# A helical minibinder against a ribbon-helix-helix protein

Our starting design was a minibinder of 77 residues, with two helices laid against a ribbon-helix-helix domain-containing protein from Alphaproteobacteria.

The target sequence: MGVAELIKRSVTLRGHRTSVALEAAFWAALDEWAVRRGVPVAQLILDADLKRGSQGLASTLRVELLAAARRGELSPHKP

The starting binder: SAEKRQEIFKKFLELFNEFIRMRQAVASILAKGEDGSPAARARIKKLRERMDEAEKKFRKLQKEMDALEAAEEEEEQ

Backbone model:
Amino acid sequence: MGVAELIKRSVTLRGHRTSVALEAAFWAALDEWAVRRGVPVAQLILDADLKRGSQGLASTLRVELLAAARRGELSPHKP
Amino acid sequence: SAEKRQEIFKKFLELFNEFIRMRQAVASILAKGEDGSPAARARIKKLRERMDEAEKKFRKLQKEMDALEAAEEEEEQ
């Protein structure tokens, strides 16, 4: 029922605490991708933050996850 | 609104998972080594076309979500 609800995780980016809100399925995908890449999730979030320009951070992360999926780096995630 | 956000997210998740399943189907054909047959090539092409269409829909939904997230940030001020 609450699969669409946003889950916030706090992460430190360049010395500042930032709250990132994503749905559980996208957090699971990001966690899987981090394992695949051999880096912490915080590093993937930092990379997205650095490249996003004026886009929202959550928006950038979802697009990055789709690109990872296109490369075959992700499995389907349940809601 | 929370209801609108839920509707967009359900579509996000459906497209995201459909995209991954189509990618896995392409990988399965390639792993069997059948990618040279006309039938396999046609199937891969169809799957890739469907993946491109799903990506377009995903990006449109992302723009809708961006607008909702921006509006929610303004309301929190």

The binder's first helix ran from a loop near the target's N-terminus, across a hydrophobic helical surface, to a loop near its C-terminus. The second helix lay alongside, meeting the target's Ser59, Arg62, Leu66 and Arg70. All structures and binding outcomes here came from computer models of the interface, not from measurement.

## The ends of the helices

We begin with an edit near the far end of the binder's second helix, glutamate 69 to lysine. This mutant came out behind the starting design in the prediction. The glutamate had only grazed the target's Ala58 and Arg62, and the lysine found no lasting partner. Swapping a negative charge for a positive one near an arginine may have been unfavorable. Farther away, the binder's Gln24 lost touch with the target's Pro76. The starting design remained the running best.

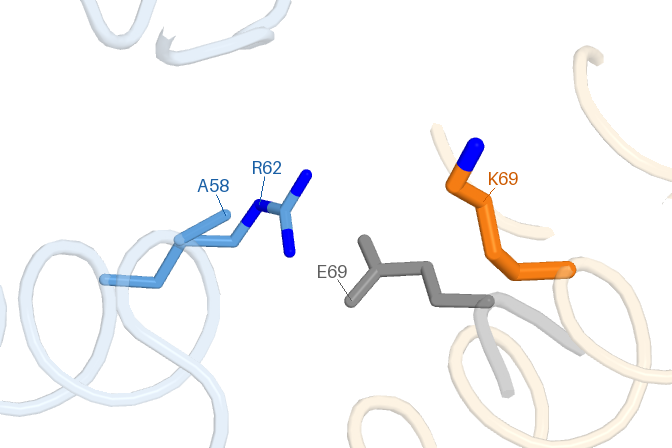
Binder glutamate 69 to lysine, with the old side chain in gray, the new one in orange and the target's Ala58 and Arg62 in blue. Each close-up shows one of several predicted models, with close polar atoms joined by dashes; the text goes by what most predictions agree on, which may be fewer bonds.

Early in the binder's first helix, phenylalanine 9 to arginine was predicted to bind far more tightly. The ring had rested on the target's Val3, Ala4, Glu23 and Phe26. Arginine lay against Leu6 and Glu23, formed a salt bridge with that glutamate, and hydrogen-bonded to the backbone of Ala4. A patch offering an acid and an accessible backbone plausibly suited a charged hydrogen-bond donor better than a ring.

The neighbors adjusted too: the binder's Arg5 and Gln6 lost their packing, while its Leu13 left the target's Pro79 and settled against Ala4, Glu23 and Phe26. This mutant became the running best.

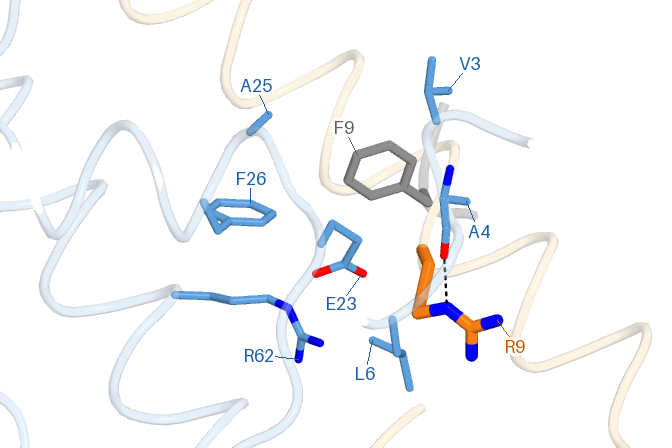
Binder phenylalanine 9 to arginine, shown with the target's Val3, Ala4, Leu6, Glu23 and Phe26.

One turn along, leucine 13 to threonine came out ahead. The binder's leucine had been touching the target's Val3, Ala4, Glu23 and Phe26, and the smaller threonine traded that packing for a hydrogen bond to the backbone of Val3. Perhaps a compact, polar residue fitted better beside this loop.

The binder's Arg9 gained packing on the target's Ala4 but lost its salt bridge, so that ion pair was apparently dispensable. Elsewhere, the binder's Ile20 picked up the target's Leu74 and Ser75, while the second helix lost contact with Val63. Thr13 joined Arg9 in the running best.

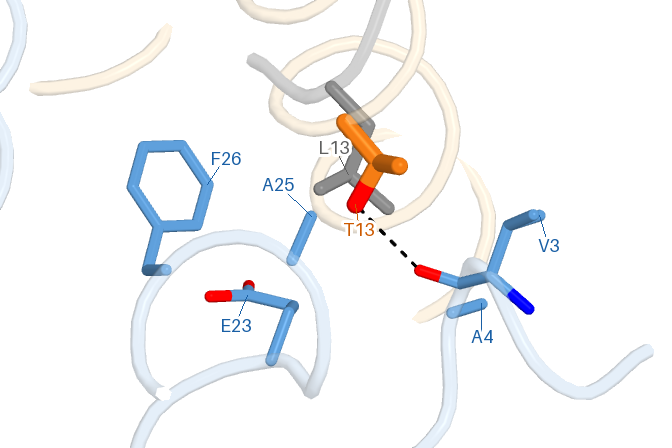
Binder leucine 13 to threonine, shown with the target's Val3, Ala4, Glu23 and Phe26.

## The hydrophobic center and its borders

In the middle of the binder's first helix, phenylalanine 16 to valine was far less likely to bind, by the model. The ring had reached into a hydrophobic cluster formed by the target's Phe26, Ala29, Leu65, Leu66 and Leu74. Valine was probably too short to fill that space. The model could not place this mutant with confidence, so we cannot say which contacts survived. Phe16 stayed.

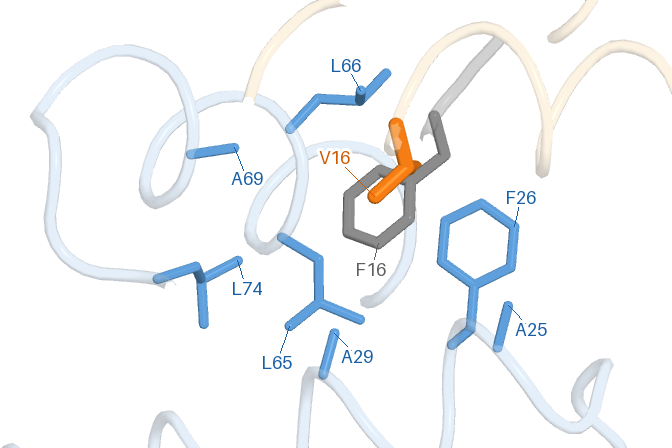
Binder phenylalanine 16 to valine, shown with the target's Phe26, Ala29, Leu65, Leu66 and Leu74.

Two turns farther on, the binder's arginine 23 to valine was predicted to bind more weakly. Arginine had hydrogen-bonded to the backbone of the target's Arg70 and leaned on Gly72, where a helix gives way to a loop. Valine has no side-chain donor and little reach, and it merely brushed Ala69 and Arg70. A new contact between the binder's Met51 and the target's Arg70 apparently did not compensate, and we kept the arginine.

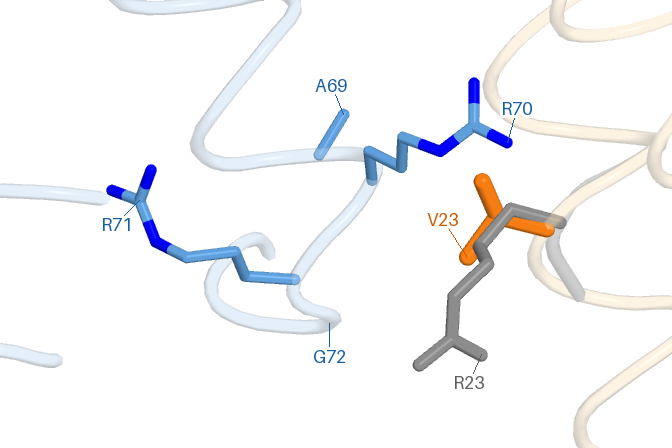
Binder arginine 23 to valine, shown with the target's Ala69, Arg70 and Gly72.

## The face under the second helix

With glutamine 62 to tyrosine, the binder fell behind the running best in the prediction. Glutamine had hydrogen-bonded to the target's Ser59, including its backbone, and to Arg62. Tyrosine instead bonded to Gln55 and packed against Gln55, Ser59 and Val63. The binder's Arg9 regained its salt bridge, but its Ile20 came away from the target's Ala69, Leu74 and Ser75. The ring may have both broken up a well-matched polar network and shifted the binder. Gln62 was retained.

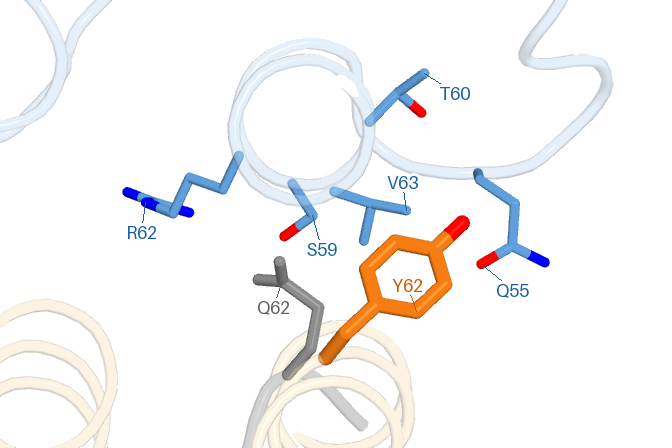
Binder glutamine 62 to tyrosine, shown with the target's Gln55, Ser59, Arg62 and Val63.

Also on the binder's second helix, glutamate 55 to lysine was predicted to bind far more weakly. Both side chains lay against the target's Leu66, but only glutamate formed a salt bridge with Arg70. The likely cost was losing that attraction and putting like charges together. The binder's Ile20 also lost contact with the target's Ala69, and the edit was dropped.

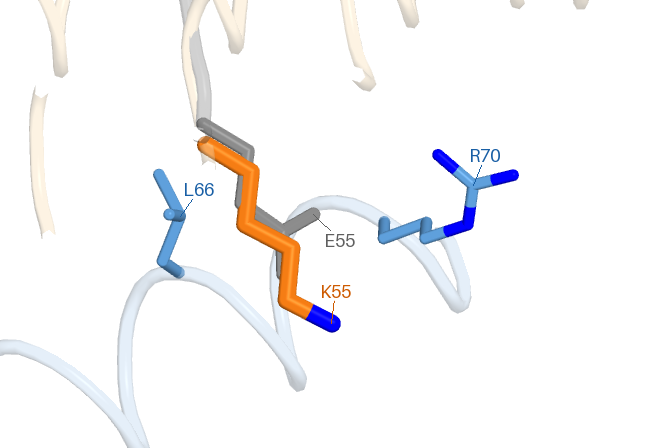
Binder glutamate 55 to lysine, shown with the target's Leu66 and Arg70.

At the same binder position, glutamate 55 to aspartate came out about level with the running best. The shorter acid preserved both the packing on the target's Leu66 and the salt bridge to Arg70. Taken with the lysine result, this suggested that charge mattered more here than length. Glu55 remained.

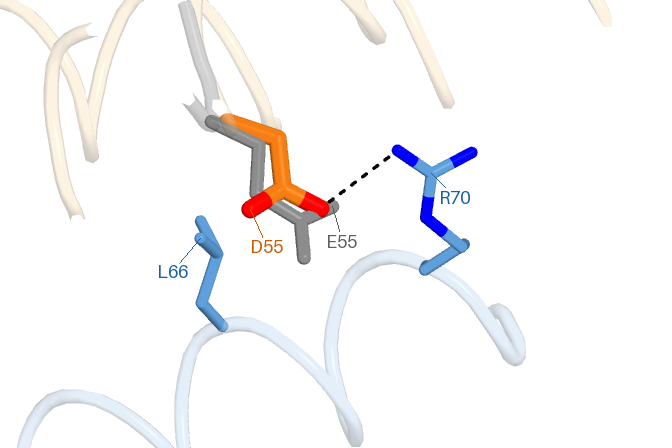
Binder glutamate 55 to aspartate, shown with the target's Leu66 and Arg70.

## Around the target's C-terminal helix and loop

Back on the binder's first helix, phenylalanine 19 to leucine left predicted binding about the same. Leucine covered the target's Leu66, Ala69 and Arg70 just as the ring had, so this surface seemed not to need an aromatic residue. The binder's Arg23 and Met51 gained contacts with the target's Arg70, while its Gln62 lost the hydrogen bond to the target's Arg62. With no net gain, Phe19 stayed.

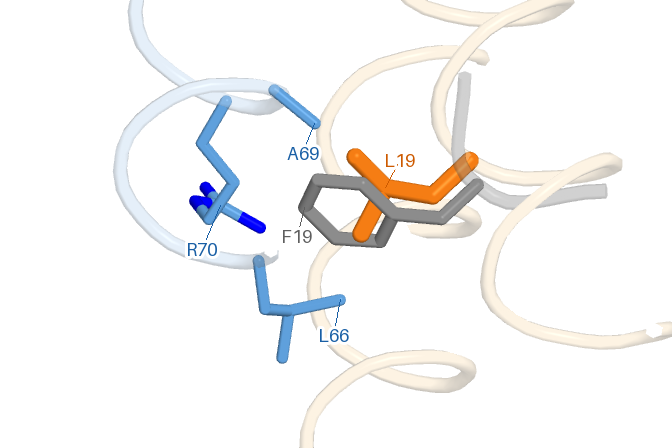
Binder phenylalanine 19 to leucine, shown with the target's Leu66, Ala69 and Arg70.

Next door, isoleucine 20 to leucine was about as likely to bind as the running best, by the model. Both isomers nestled against the target's Ala69, Leu74, Ser75 and Pro76, although the binder's Phe16 lost touch with Leu74. The loop appeared to accept either branching pattern, and we kept isoleucine.

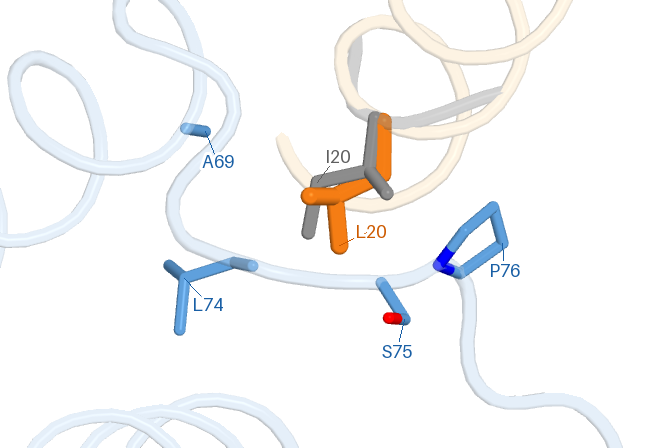
Binder isoleucine 20 to leucine, shown with the target's Ala69, Leu74, Ser75 and Pro76.

## The rim and the patch around the target's Phe26

On the binder's second helix, aspartate 66 to threonine made little difference to the prediction. Aspartate had hydrogen-bonded to the target's Ser59, which threonine hardly reached. A bond at the rim may be worth little when water can take its place. The running best kept Asp66.

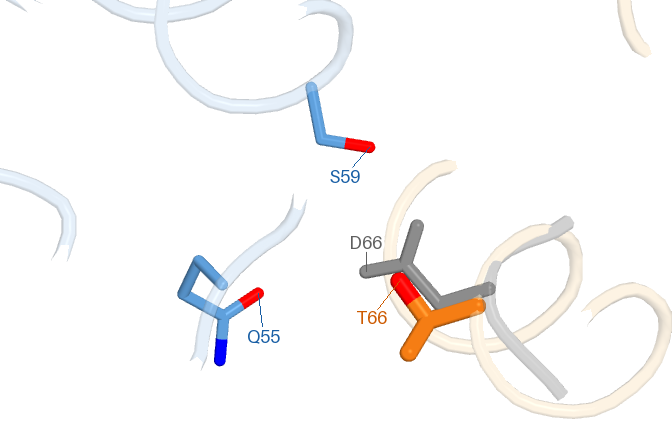
Binder aspartate 66 to threonine, shown with the target's Gln55 and Ser59.

Asparagine 17 to leucine, on the binder's first helix, also finished roughly even in the prediction. In the starting design, the asparagine had touched the target's Pro76 and bonded to the backbone of His77, but by now it only skimmed Ala25. Leucine did the same, presumably burying too little surface to help, and was not carried forward.

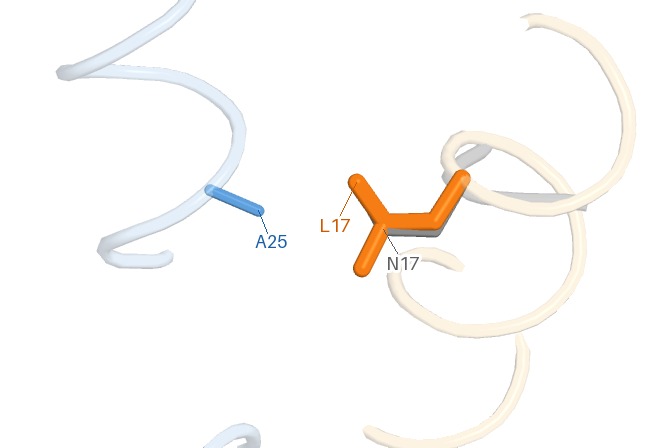
Binder asparagine 17 to leucine, shown with the target's Ala25.

Returning to the center, the binder's phenylalanine 16 to isoleucine was predicted to bind more weakly. Isoleucine held on to the target's Phe26, Leu65 and Leu66, but missed Ala29 and Leu74. The binder's Thr13 gained contact with the target's Ala25, while its Ile20 and Gln62 lost interactions. Isoleucine cost less than valine had, consistent with a pocket that rewarded size and reach. Phenylalanine stayed again.

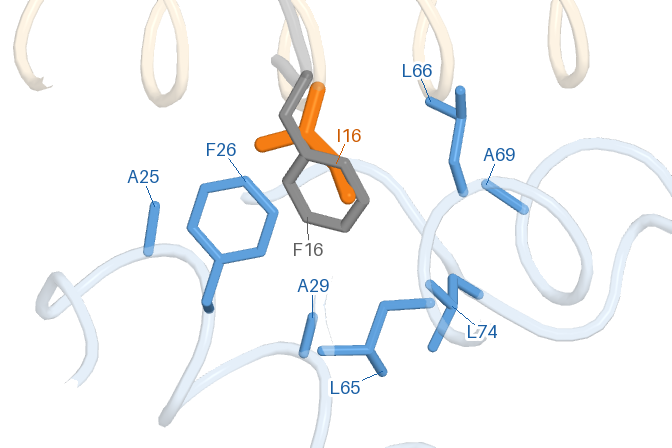
Binder phenylalanine 16 to isoleucine, shown with the target's Phe26, Ala29, Leu65, Leu66 and Leu74.

One turn earlier, the binder's phenylalanine 12 to leucine came out ahead in the prediction. The ring had touched the target's Phe26 and Arg62, whereas leucine touched only Phe26. Meanwhile the binder's Phe58 gained packing on the target's Val63, and its Gln62 on the target's Arg62, so the smaller residue may have let the second helix settle better.

That explanation is tentative, because the binder's Thr13 also lost its backbone hydrogen bond, and its Ile20 lost the target's Leu74. With Leu12 added to Arg9 and Thr13, this mutant became the running best.

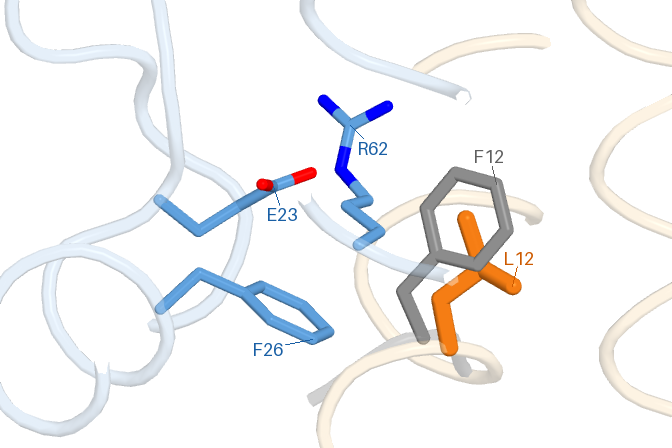
Binder phenylalanine 12 to leucine, shown with the target's Glu23, Phe26 and Arg62.

## The target's Arg70 and Pro76

On this new background, the binder's glutamate 55 to aspartate again left predicted binding about unchanged. Either acid packed on the target's Leu66 and paired with Arg70. The binder's Thr13 recovered its hydrogen bond, while its Ile20 slipped off the target's Ala69 and Ser75. We kept glutamate.

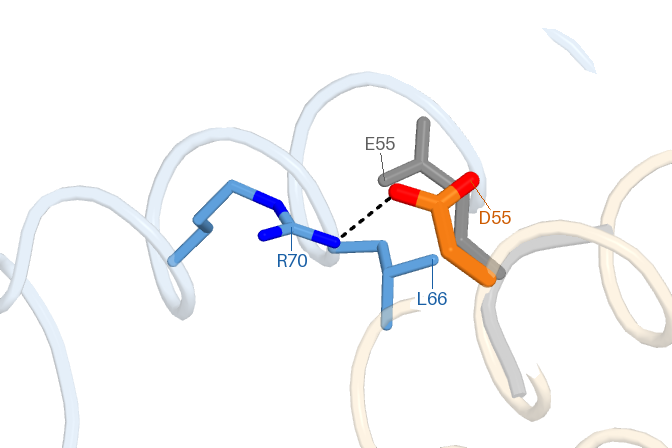
Binder glutamate 55 to aspartate in the Leu12 background, shown with the target's Leu66 and Arg70.

Toward the end of the binder's first helix, glutamine 24 to histidine was predicted to bind about equally well. Both residues rested on the target's Pro76, and the binder's Ile20 regained Leu74. The ring seemed to offer the proline little that glutamine had not, so the running best stood.

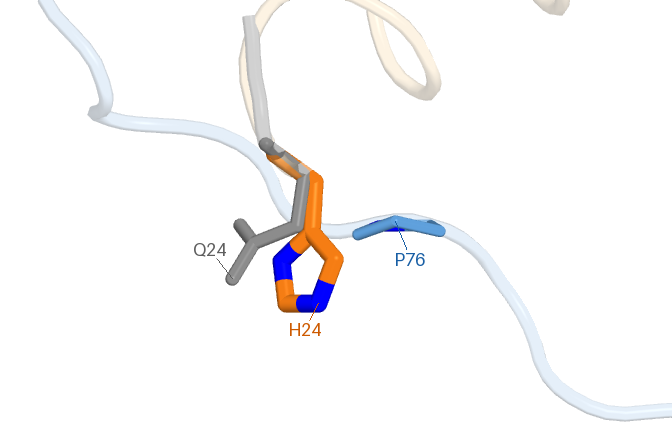
Binder glutamine 24 to histidine, shown with the target's Pro76.

## What this target wants

The best design overall carried three edits: phenylalanine 9 to arginine, phenylalanine 12 to leucine and leucine 13 to threonine. It was predicted to bind far more tightly than the start, with a confidently modelled interface.

Its sequence: SAEKRQEIRKKLTELFNEFIRMRQAVASILAKGEDGSPAARARIKKLRERMDEAEKKFRKLQKEMDALEAAEEEEEQ

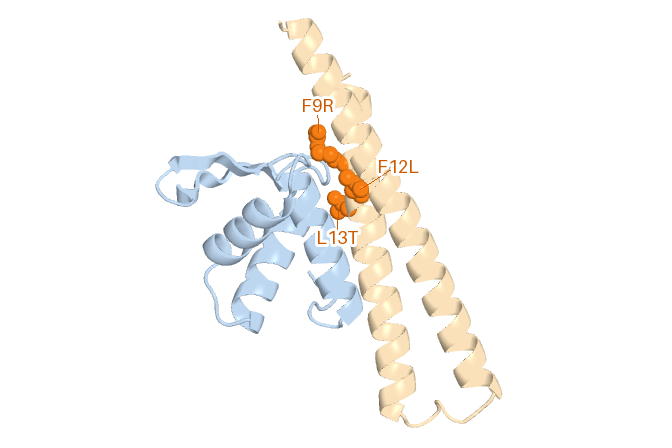
The whole final complex, with the target in pale blue, the binder in pale orange and the side chains that differ from the start as orange spheres.

The predictions favored a large hydrophobic anchor at binder position 16, where phenylalanine beat both smaller residues tried. Around it, they preferred leucine to phenylalanine at 12, and accepted phenylalanine or leucine at 19 and either isoleucine or leucine at 20. The binder's Phe58 also packed into this center, though it was never varied.

At the borders, the predictions favored polar partners on the binder: arginine at 9 and a compact threonine at 13 beside the target's N-terminal loop, arginine at 23 reaching the target's backbone, glutamine at 62 against the target's Ser59 and Arg62, and either acid at 55 facing the target's Arg70. Binder positions 17, 24 and 66 tolerated the substitutions tried.

By these predictions, the edits to avoid were shrinking the binder's central anchor, removing its long donor at 23, putting a bulky ring at 62, and placing lysine near the target's arginines, at binder position 69 and above all at 55.